The target was a pilus assembly protein from Hyphomicrobiales.

Target sequence: MRNATITAFARSTHGTSAVEFALLSPLYFLLMAGMAAYGLYLGTSHSLQQVAADAARAAIAGLSADERHEIALDYVAANAGTYPLIEAEHLTVGARDGEAGRFVVSLDYDARSLPIWNLFDGLPLPQVTIVRRAAIRIGGF

Starting antibody Fv, numbered sequentially along each chain: VH: EVQLVESGGGLVQPGRSLKLSCLASGSTLSKYSMKWIRQAPGKGLEWVASISRDSELIYYADTVKGRFTISRDNARNTLYLQMTSLRSEDTALYYCAAGKRLPGGFALAFWGPGTVVTVSS VL: EIVLTQSPTTMAASPGEKVTLNCLASSSVRTITWYQQKSGASPKLWIYGTSNLASGVPNRFSGSGSGTSYSLAISSMEAEDVATYYCLHEGSSGVLTFGAGTKLELK

In silico complex, binder last:
Amino acid sequence: MRNATITAFARSTHGTSAVEFALLSPLYFLLMAGMAAYGLYLGTSHSLQQVAADAARAAIAGLSADERHEIALDYVAANAGTYPLIEAEHLTVGARDGEAGRFVVSLDYDARSLPIWNLFDGLPLPQVTIVRRAAIRIGGF
Amino acid sequence: EVQLVESGGGLVQPGRSLKLSCLASGSTLSKYSMKWIRQAPGKGLEWVASISRDSELIYYADTVKGRFTISRDNARNTLYLQMTSLRSEDTALYYCAAGKRLPGGFALAFWGPGTVVTVSS
Amino acid sequence: EIVLTQSPTTMAASPGEKVTLNCLASSSVRTITWYQQKSGASPKLWIYGTSNLASGVPNRFSGSGSGTSYSLAISSMEAEDVATYYCLHEGSSGVLTFGAGTKLELK
């Protein structure tokens, strides 16, 4: 009688879980980093819209085109750095009377410092310059 | 306080061109919206052109529209008025003036001494 | 388009007299600015926002008005007040309109 019982190698499921986590973790972190980076881009865009809208509202007090323009420029220069995710030095302001008795504030933001640009090659990325506009009606005159 | 000095005026024939300059000192031109105002001999003040601090707003009087071009070079602290197709009606003392926002309103707070432009055959 | 009519064209006043210069707009405006120009000198900002005195302007000067009718007043004429006074309106379209001016002389 030959007892050639080879002890079957018991496969442990505990080691498989550690290996699966190690293999999937880089992909998982990359996905989460991407979602966070895109969230920062959208948050910056939202803050930029708020700056434009608030500058336009402040400029309504102006009685002439020159005064409205100066109020808007002064508002952005004094306040833009207090909004979330906005670096004032990356911001270019345009403010003018528009058509149909409207006053328009346009903000161009250089967003090169945002982490969204460090994602994979081949992802559909938005423009590096974020442009936001707000328009408000000049009073009933 | 900004000090303004105009230059480039002179005697020219009708249909010719001149370029006026306005040099700012004591402060930077970039703080001010700028205007050109003219005064014919023995007459009142007439607005010619306006330019904002950042050059984004430019306005002209109807009498000069298409003939005159206002510009500024904030790095050189200088305002310009390029005048073309000059007419005898353009004969005047030309002032540059700096606008400032004040409590309760906006006004032309600073004026230069003016430069004389004479358009005559 | 706004036209500013200043009256009188010329006015003479004795020292100590009250002086009133008028600026009539062709349609309702929100504010008027006043400039003083002495003979041979550049204009100076005098009154802005209808009633605010510019820096260095004596308290005997005042500005008032609304709608189409605006005025500059001197409570007591002095010799240094001899000048031409211009009213100005800046429209929302960026157009500036000066009045023809009122020449104030010493009697």
């Amino acid at each position: 009688m030959r007892n050639a019982t080879i002890t079957a190698f018991a496969r442990s499921t505990h080691g498989t879980s550690a290996v699966e986590f190690a293999l999937l973790s880089p992909l998982y972190f990359l996905l989460m980093a991407g979602m966070a980076a895109y969230g920062l881009y959208l948050g910056t865009s939202h803050s930029l819209q708020q700056v434009a809208a608030d500058a336009a509202r402040a400029a309504i007090a102006g009685l002439s085109a020159d005064e409205r323009h100066e109020i808007a420029l002064d508002y952005v220069a004094a306040n833009a750095g207090t909004y979330p995710l906005i670096e004032a030095e990356h911001l270019t302001v345009g403010a003018r009377d528009g058509e149909a008795g409207r006053f328009v504030v346009s903000l161009d933001y250089d967003a090169r410092s945002l982490p969204i640009w460090n994602l994979f090659d081949g992802l559909p990325l938005p423009q590096v310059t974020i442009v936001r506009r707000a328009a408000i009606r000049i009073g009933g005159f | 306080e900004v000090q303004l000095v105009e230059s480039g005026g002179g005697l020219v024939q009708p249909g010719r061109s001149l370029k006026l300059s306005c040099l700012a000192s004591g402060s930077t031109l970039s703080k001010y919206s700028m205007k050109w105002i003219r005064q014919a001999p023995g007459k009142g003040l007439e607005w010619v052109a306006s330019i904002s601090r950042d050059s984004e707003l430019i306005y002209y009087a109807d009498t000069v529209k298409g003939r005159f071009t206002i510009s500024r070079d904030n790095a050189r602290n200088t305002l310009y008025l390029q005048m073309t197709s000059l007419r005898s009606e353009d004969t005047a003392l030309y002032y540059c003036a700096a606008g400032k926002r004040l409590p309760g309103g906006f006004a032309l707070a600073f004026w230069g001494p003016g430069t004389v432009v004479t358009v005559s055959s | 388009e706004i036209v500013l009519t200043q009256s009188p064209t010329t006015m003479a006043a004795s020292p100590g007299e009250k002086v009133t210069l008028n600026c009539l707009a062709s349609s309702s405006v929100r504010t008027i600015t006043w400039y003083q120009q002495k003979s041979g000198a550049s204009p100076k900002l005098w009154i802005y926002g209808t009633s605010n005195l510019a820096s260095g302007v004596p308290n005997r000067f005042s500005g008032s008005g609304s709608g189409t009718s605006y005025s500059l007043a001197i409570s007591s004429m002095e010799a240094e007040d001899v000048a031409t006074y211009y009213c100005l309106h800046e429209g929302s379209s960026g157009v500036l309109t000066f009045g023809a001016g009122t020449k104030l002389e010493l009697k």

All structures and binding outcomes here were predicted by computer rather than measured.

The first candidate, VH R53S with VH L57M, showed essentially no change in predicted affinity, so the starting design remained the baseline. In CDR-H2, R53 had formed a salt bridge with target D74 and packed against E70 and L73, whereas serine only grazed the surface. Methionine kept the leucine's contacts with target H69 and R96 and added A65 and A95. New hydrogen bonds also joined VH S33 to target D66 and VH Y59 to target D97, so gains may have offset losses.

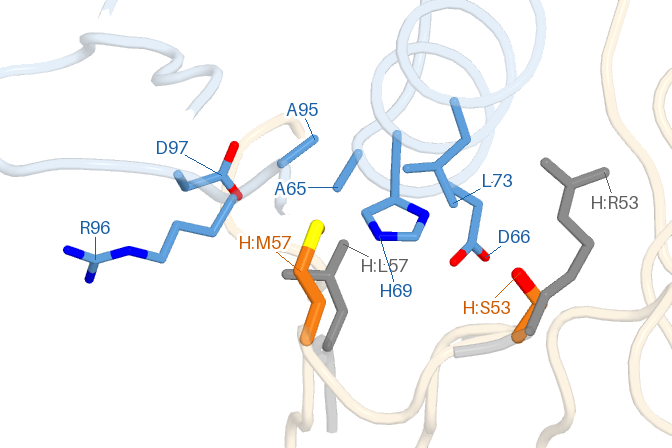
VH R53S and L57M near target H69, L73 and R96, with old side chains in gray, new ones in orange and target residues in blue. Each close-up shows one of several predicted models, with close polar atoms joined by dashes; some don't hold up in repeat predictions, and the text doesn't count them.

For VH L57V with VH G105Q, the computed binding was weaker, and both were dropped. L57 had rested on target H69 and R96, while G105 in CDR-H3 had just brushed target E67. The model could not place this candidate reliably, so its contacts offered no explanation. Valine may have been too short, or glutamine too bulky.

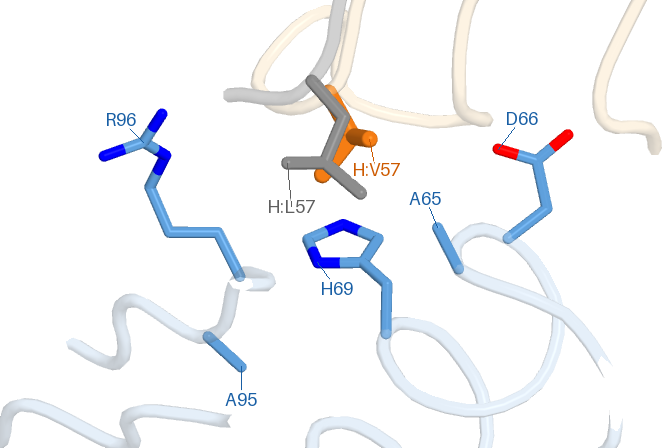
VH L57V with target A65, H69 and R96.

When VH G99R was introduced, the modelled complex was tighter, and this became the baseline. The CDR-H3 glycine had made no consistent contact. Arginine formed salt bridges with target D66 and E70, packed against D66 and hydrogen-bonded to its backbone. Nearby, VH F106 traded target D66 for I71, and VL E90 gained a hydrogen bond to target S64 but sat close to the like-charged E67. A long, positive side chain apparently suited this acidic helix.

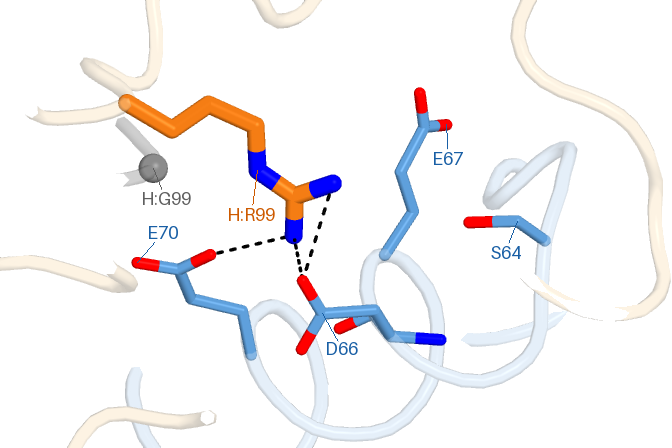
VH G99R with target D66, E67 and E70.

VL G91S with VL S92N, compared with the baseline, was predicted to enhance affinity, and both CDR-L3 mutations were carried forward. Position 91 only skimmed target S64 before and after. Asparagine at 92 preserved a backbone-to-backbone hydrogen bond with target A65 and added a hydrogen bond to R68. That bond was a plausible source of the gain, although neither mutation was tried alone.

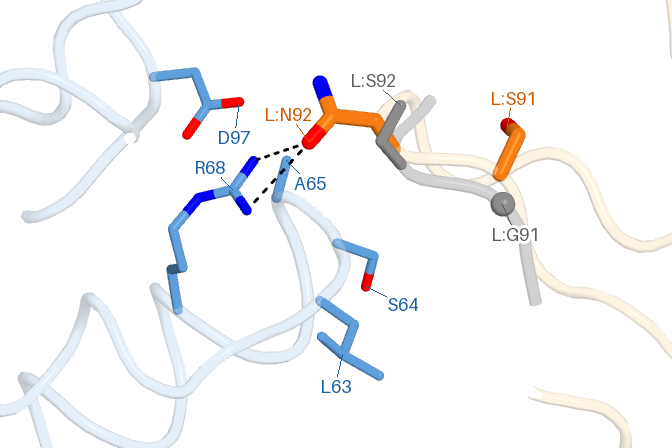
VL G91S and S92N with target S64, A65 and R68.

Introducing VH S52T and VH D54S into CDR-H2 lowered the predicted affinity, and the baseline stood. Threonine packed against target H69, which S52 had scarcely reached, and VH E56 also settled against it. However, D54 had hydrogen-bonded to that histidine, and the shorter serine made no lasting contact. The added packing may not have repaid the lost bond.

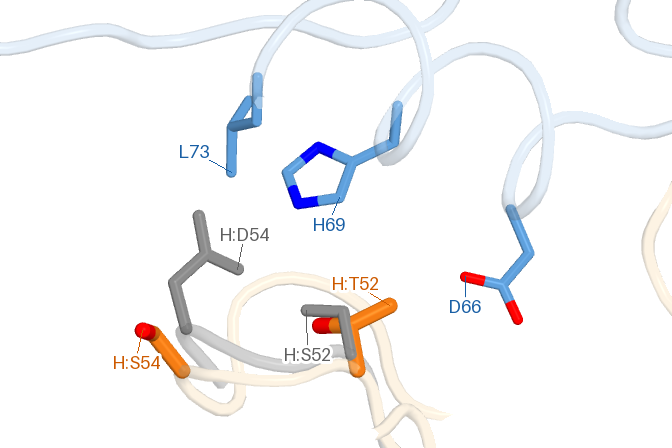
VH S52T and D54S with target D66, H69 and L73.

My reading of the prediction for VH R53S with VH F106Y was a loss in affinity, and neither was kept. Serine exchanged the arginine's salt bridge to target D74 for hydrogen bonds to E70. In CDR-H3, F106 had packed against target E67, E70 and I71, but tyrosine held only E67 and I71. Despite some new contacts elsewhere, VH R99 lost its salt bridge to target E70 and its packing and backbone bond with D66, suggesting a wider disturbance along the helix.

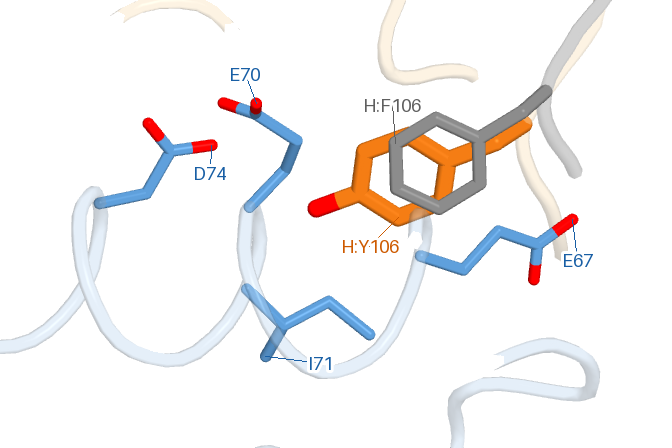
VH F106Y with target E67, E70, I71 and D74.

The candidate combining VH R101W and VL R30Y showed a large loss in predicted affinity and was discarded. R101 in CDR-H3 had packed against target I71 and paired with D74, while R30 in CDR-L1 had lain against target L63. No trustworthy binding arrangement emerged. Replacing two flexible, positive side chains with rigid rings could have harmed both fit and attraction to the acidic surface.

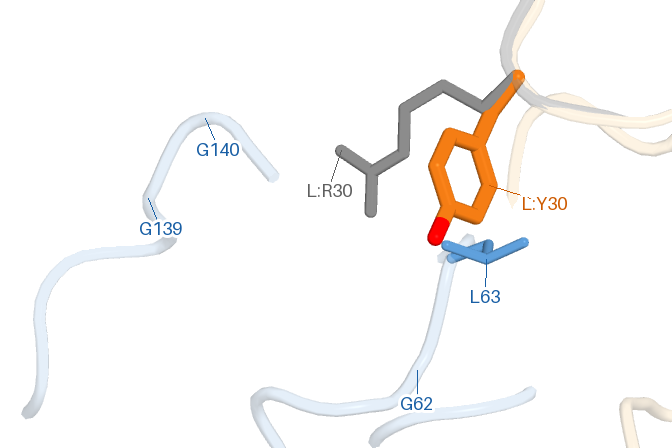
VL R30Y, laid onto the earlier design's pose, with target G62, L63 and G139.

For VH L29F with VL N92D, the calculation gave weaker binding, leaving the baseline in place. VH position 29, in CDR-H1, made no steady target contact in either form. Aspartate at VL 92 kept the backbone bond to target A65 and turned the hydrogen bond with R68 into a salt bridge, but it also put a negative charge near target D97. Repulsion may have outweighed the new pairing, though an indirect effect of L29F remained possible.

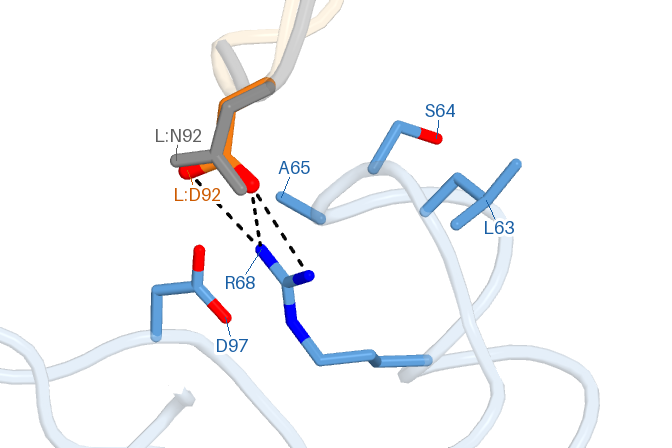
VL N92D with target A65, R68 and D97.

When VH L57V and VH F106L were introduced, the predicted complex was far weaker, and both were rejected. L57 had covered target H69, and F106 had spanned target E67, E70 and I71. With no dependable model of the complex, the new contacts were unknown. Shrinking both side chains may have removed too much packing.

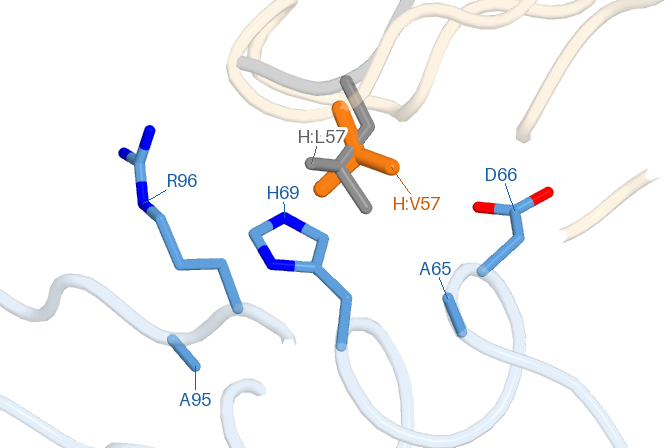
VH L57V with target D66, H69 and R96.

VH Y32R with VH Y59W was predicted to improve on the baseline's affinity, and the pair was adopted. In CDR-H2, tryptophan packed against target A65 and D66, which tyrosine had only grazed. In CDR-H1, Y32 had brushed target E70, and arginine found no stable partner. VH R99 gained a salt bridge to target E67 while losing its bond to the D66 backbone, and VH R53 picked up packing on target L73. The larger ring offered the most direct explanation, but the extra positive charge might also have helped at a distance.

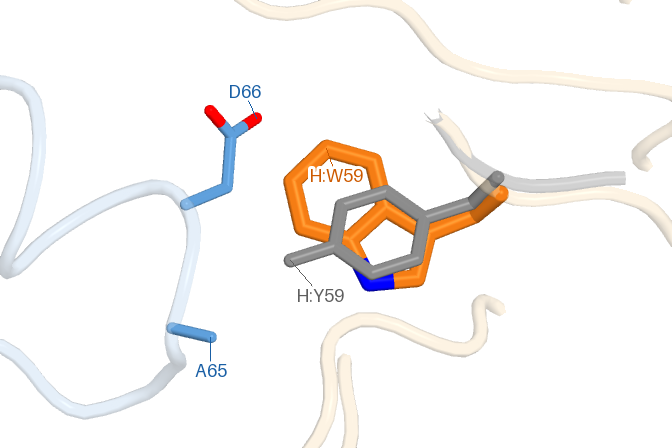
VH Y59W with target A65 and D66.

Introducing VH S52A and VH F106Y reduced the computed affinity, so neither was retained. Alanine, like serine, lay at the fringe of target D66 and H69, and tyrosine packed against the same target residues as phenylalanine. The contacts did not explain the loss.

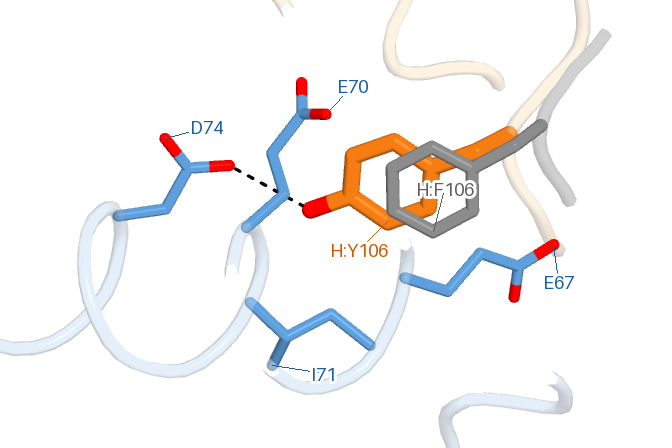
VH F106Y with target E67, E70 and I71.

VH R53S with VH F106Y, now on the baseline carrying VH R32 and W59, read as a loss in predicted affinity and was set aside. Serine gave up the salt bridge to target D74 and most of the contact with L73, and tyrosine no longer packed against target E70. VH R99 also lost its packing on target D66. A new contact between VL R30 and target F141 apparently did not compensate.

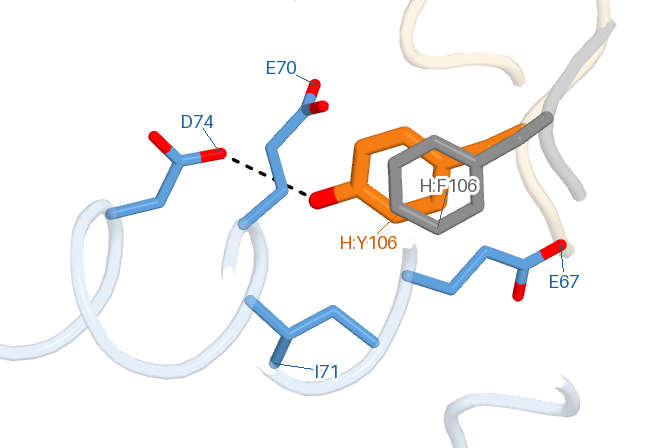
VH F106Y with target E67, I71 and D74.

The candidate pairing VH F106Y with VL S93D showed a drop in modelled affinity, and the baseline held. Tyrosine gained a hydrogen bond to target D74 but lost its packing on E70. VL position 93, in CDR-L3, stayed in marginal contact with target A65. VH S33 gained a backbone hydrogen bond with target E70, but VH D54 stopped packing against target H69 and VH E56 lost a salt bridge to target R96. The new bonds seemingly did not cover those losses.

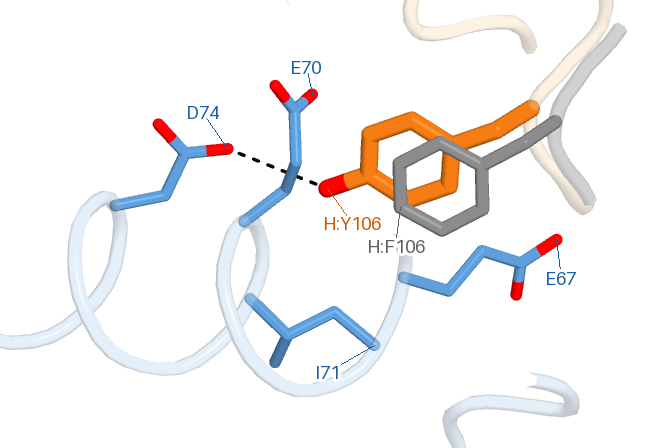
VH F106Y with target E70, I71 and D74.

For VH F106Y alone, the computed binding was weaker, so phenylalanine stayed. Both rings packed against target E67, E70 and I71, leaving no lost contact to blame. The hydroxyl may have been costly to accommodate there, even when it found a partner. This result suggested that tyrosine had contributed to the losses in the earlier pairs, leaving the effects of its companions uncertain.

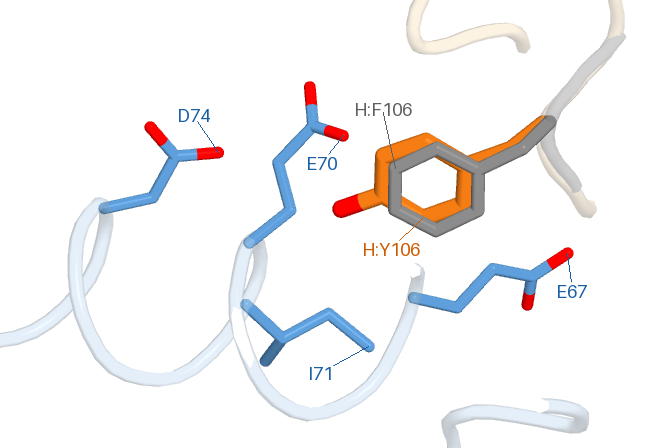
VH F106Y with target E67, E70, I71 and D74.

When VH S33A and VH S52L were introduced, the modelled complex was much weaker, and both were dropped. Alanine removed a hydrogen bond from CDR-H1 to target D66, while leucine pressed against target D66 and H69, which S52 had hardly touched. VH R99 regained its bond to the D66 backbone but lost its salt bridge to target E67, and VH D54 lost its packing on target H69. Crowding a charged group with hydrocarbon while removing one of its partners was a plausible cause.

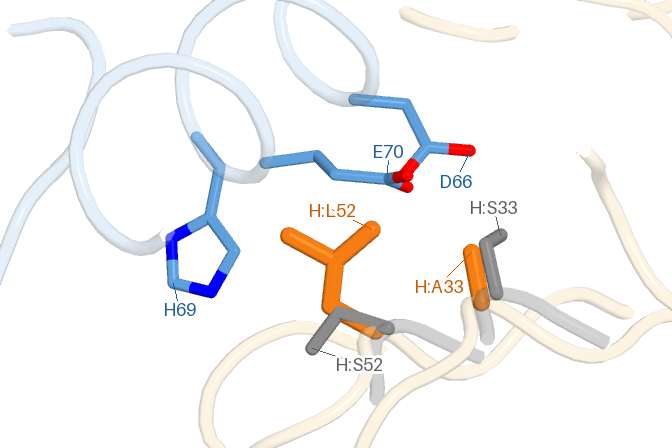
VH S33A and S52L with target D66, H69 and E70.

The best design carried VH Y32R, Y59W and G99R with VL G91S and S92N. It was predicted to bind far better than the starting design, with a confidently modelled interface.

Final sequence: VH: EVQLVESGGGLVQPGRSLKLSCLASGSTLSKRSMKWIRQAPGKGLEWVASISRDSELIWYADTVKGRFTISRDNARNTLYLQMTSLRSEDTALYYCAARKRLPGGFALAFWGPGTVVTVSS VL: EIVLTQSPTTMAASPGEKVTLNCLASSSVRTITWYQQKSGASPKLWIYGTSNLASGVPNRFSGSGSGTSYSLAISSMEAEDVATYYCLHESNSGVLTFGAGTKLELK

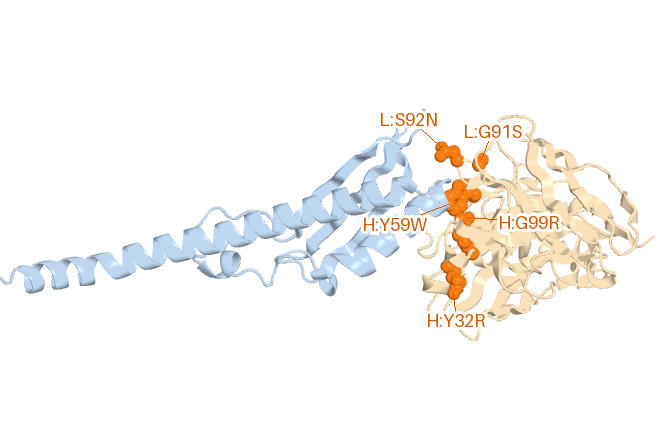
The whole final complex, with the target in pale blue, the binder in pale orange and side chains that differ from the start as orange spheres.

Overall, the predictions favored positive charge and hydrogen-bond donors along the target's acidic helix. Target D66 was the hub, held by VH S33, K35 and R99, with R99 also reaching E67. G99R was the only gain traceable to a single mutation. VH R53 and R101 paired with target D74, although R53 could be replaced without net loss alongside L57M.

Around these charges, the favored design placed phenylalanine at VH 106 over target E67, E70 and I71, and tryptophan at VH 59 over target A65 and D66. Leucine at VH 57 covered target H69 and R96, with VH D54 and E56 as their respective polar partners. Neutral VL N92 bonded to target A65 and R68, VL E90 bonded to target S64, and VL R30 and T31 rested on target L63.

The clearest thing to avoid was tyrosine at VH 106. On evidence from paired mutations only, the predictions also disfavored smaller side chains at VH 57 and 106, replacing the small serine at VH 52, removing the polar partners at VH 33 and 54, aromatic rings at VH 101 and VL 30, and added negative charge at VL 92 or 93.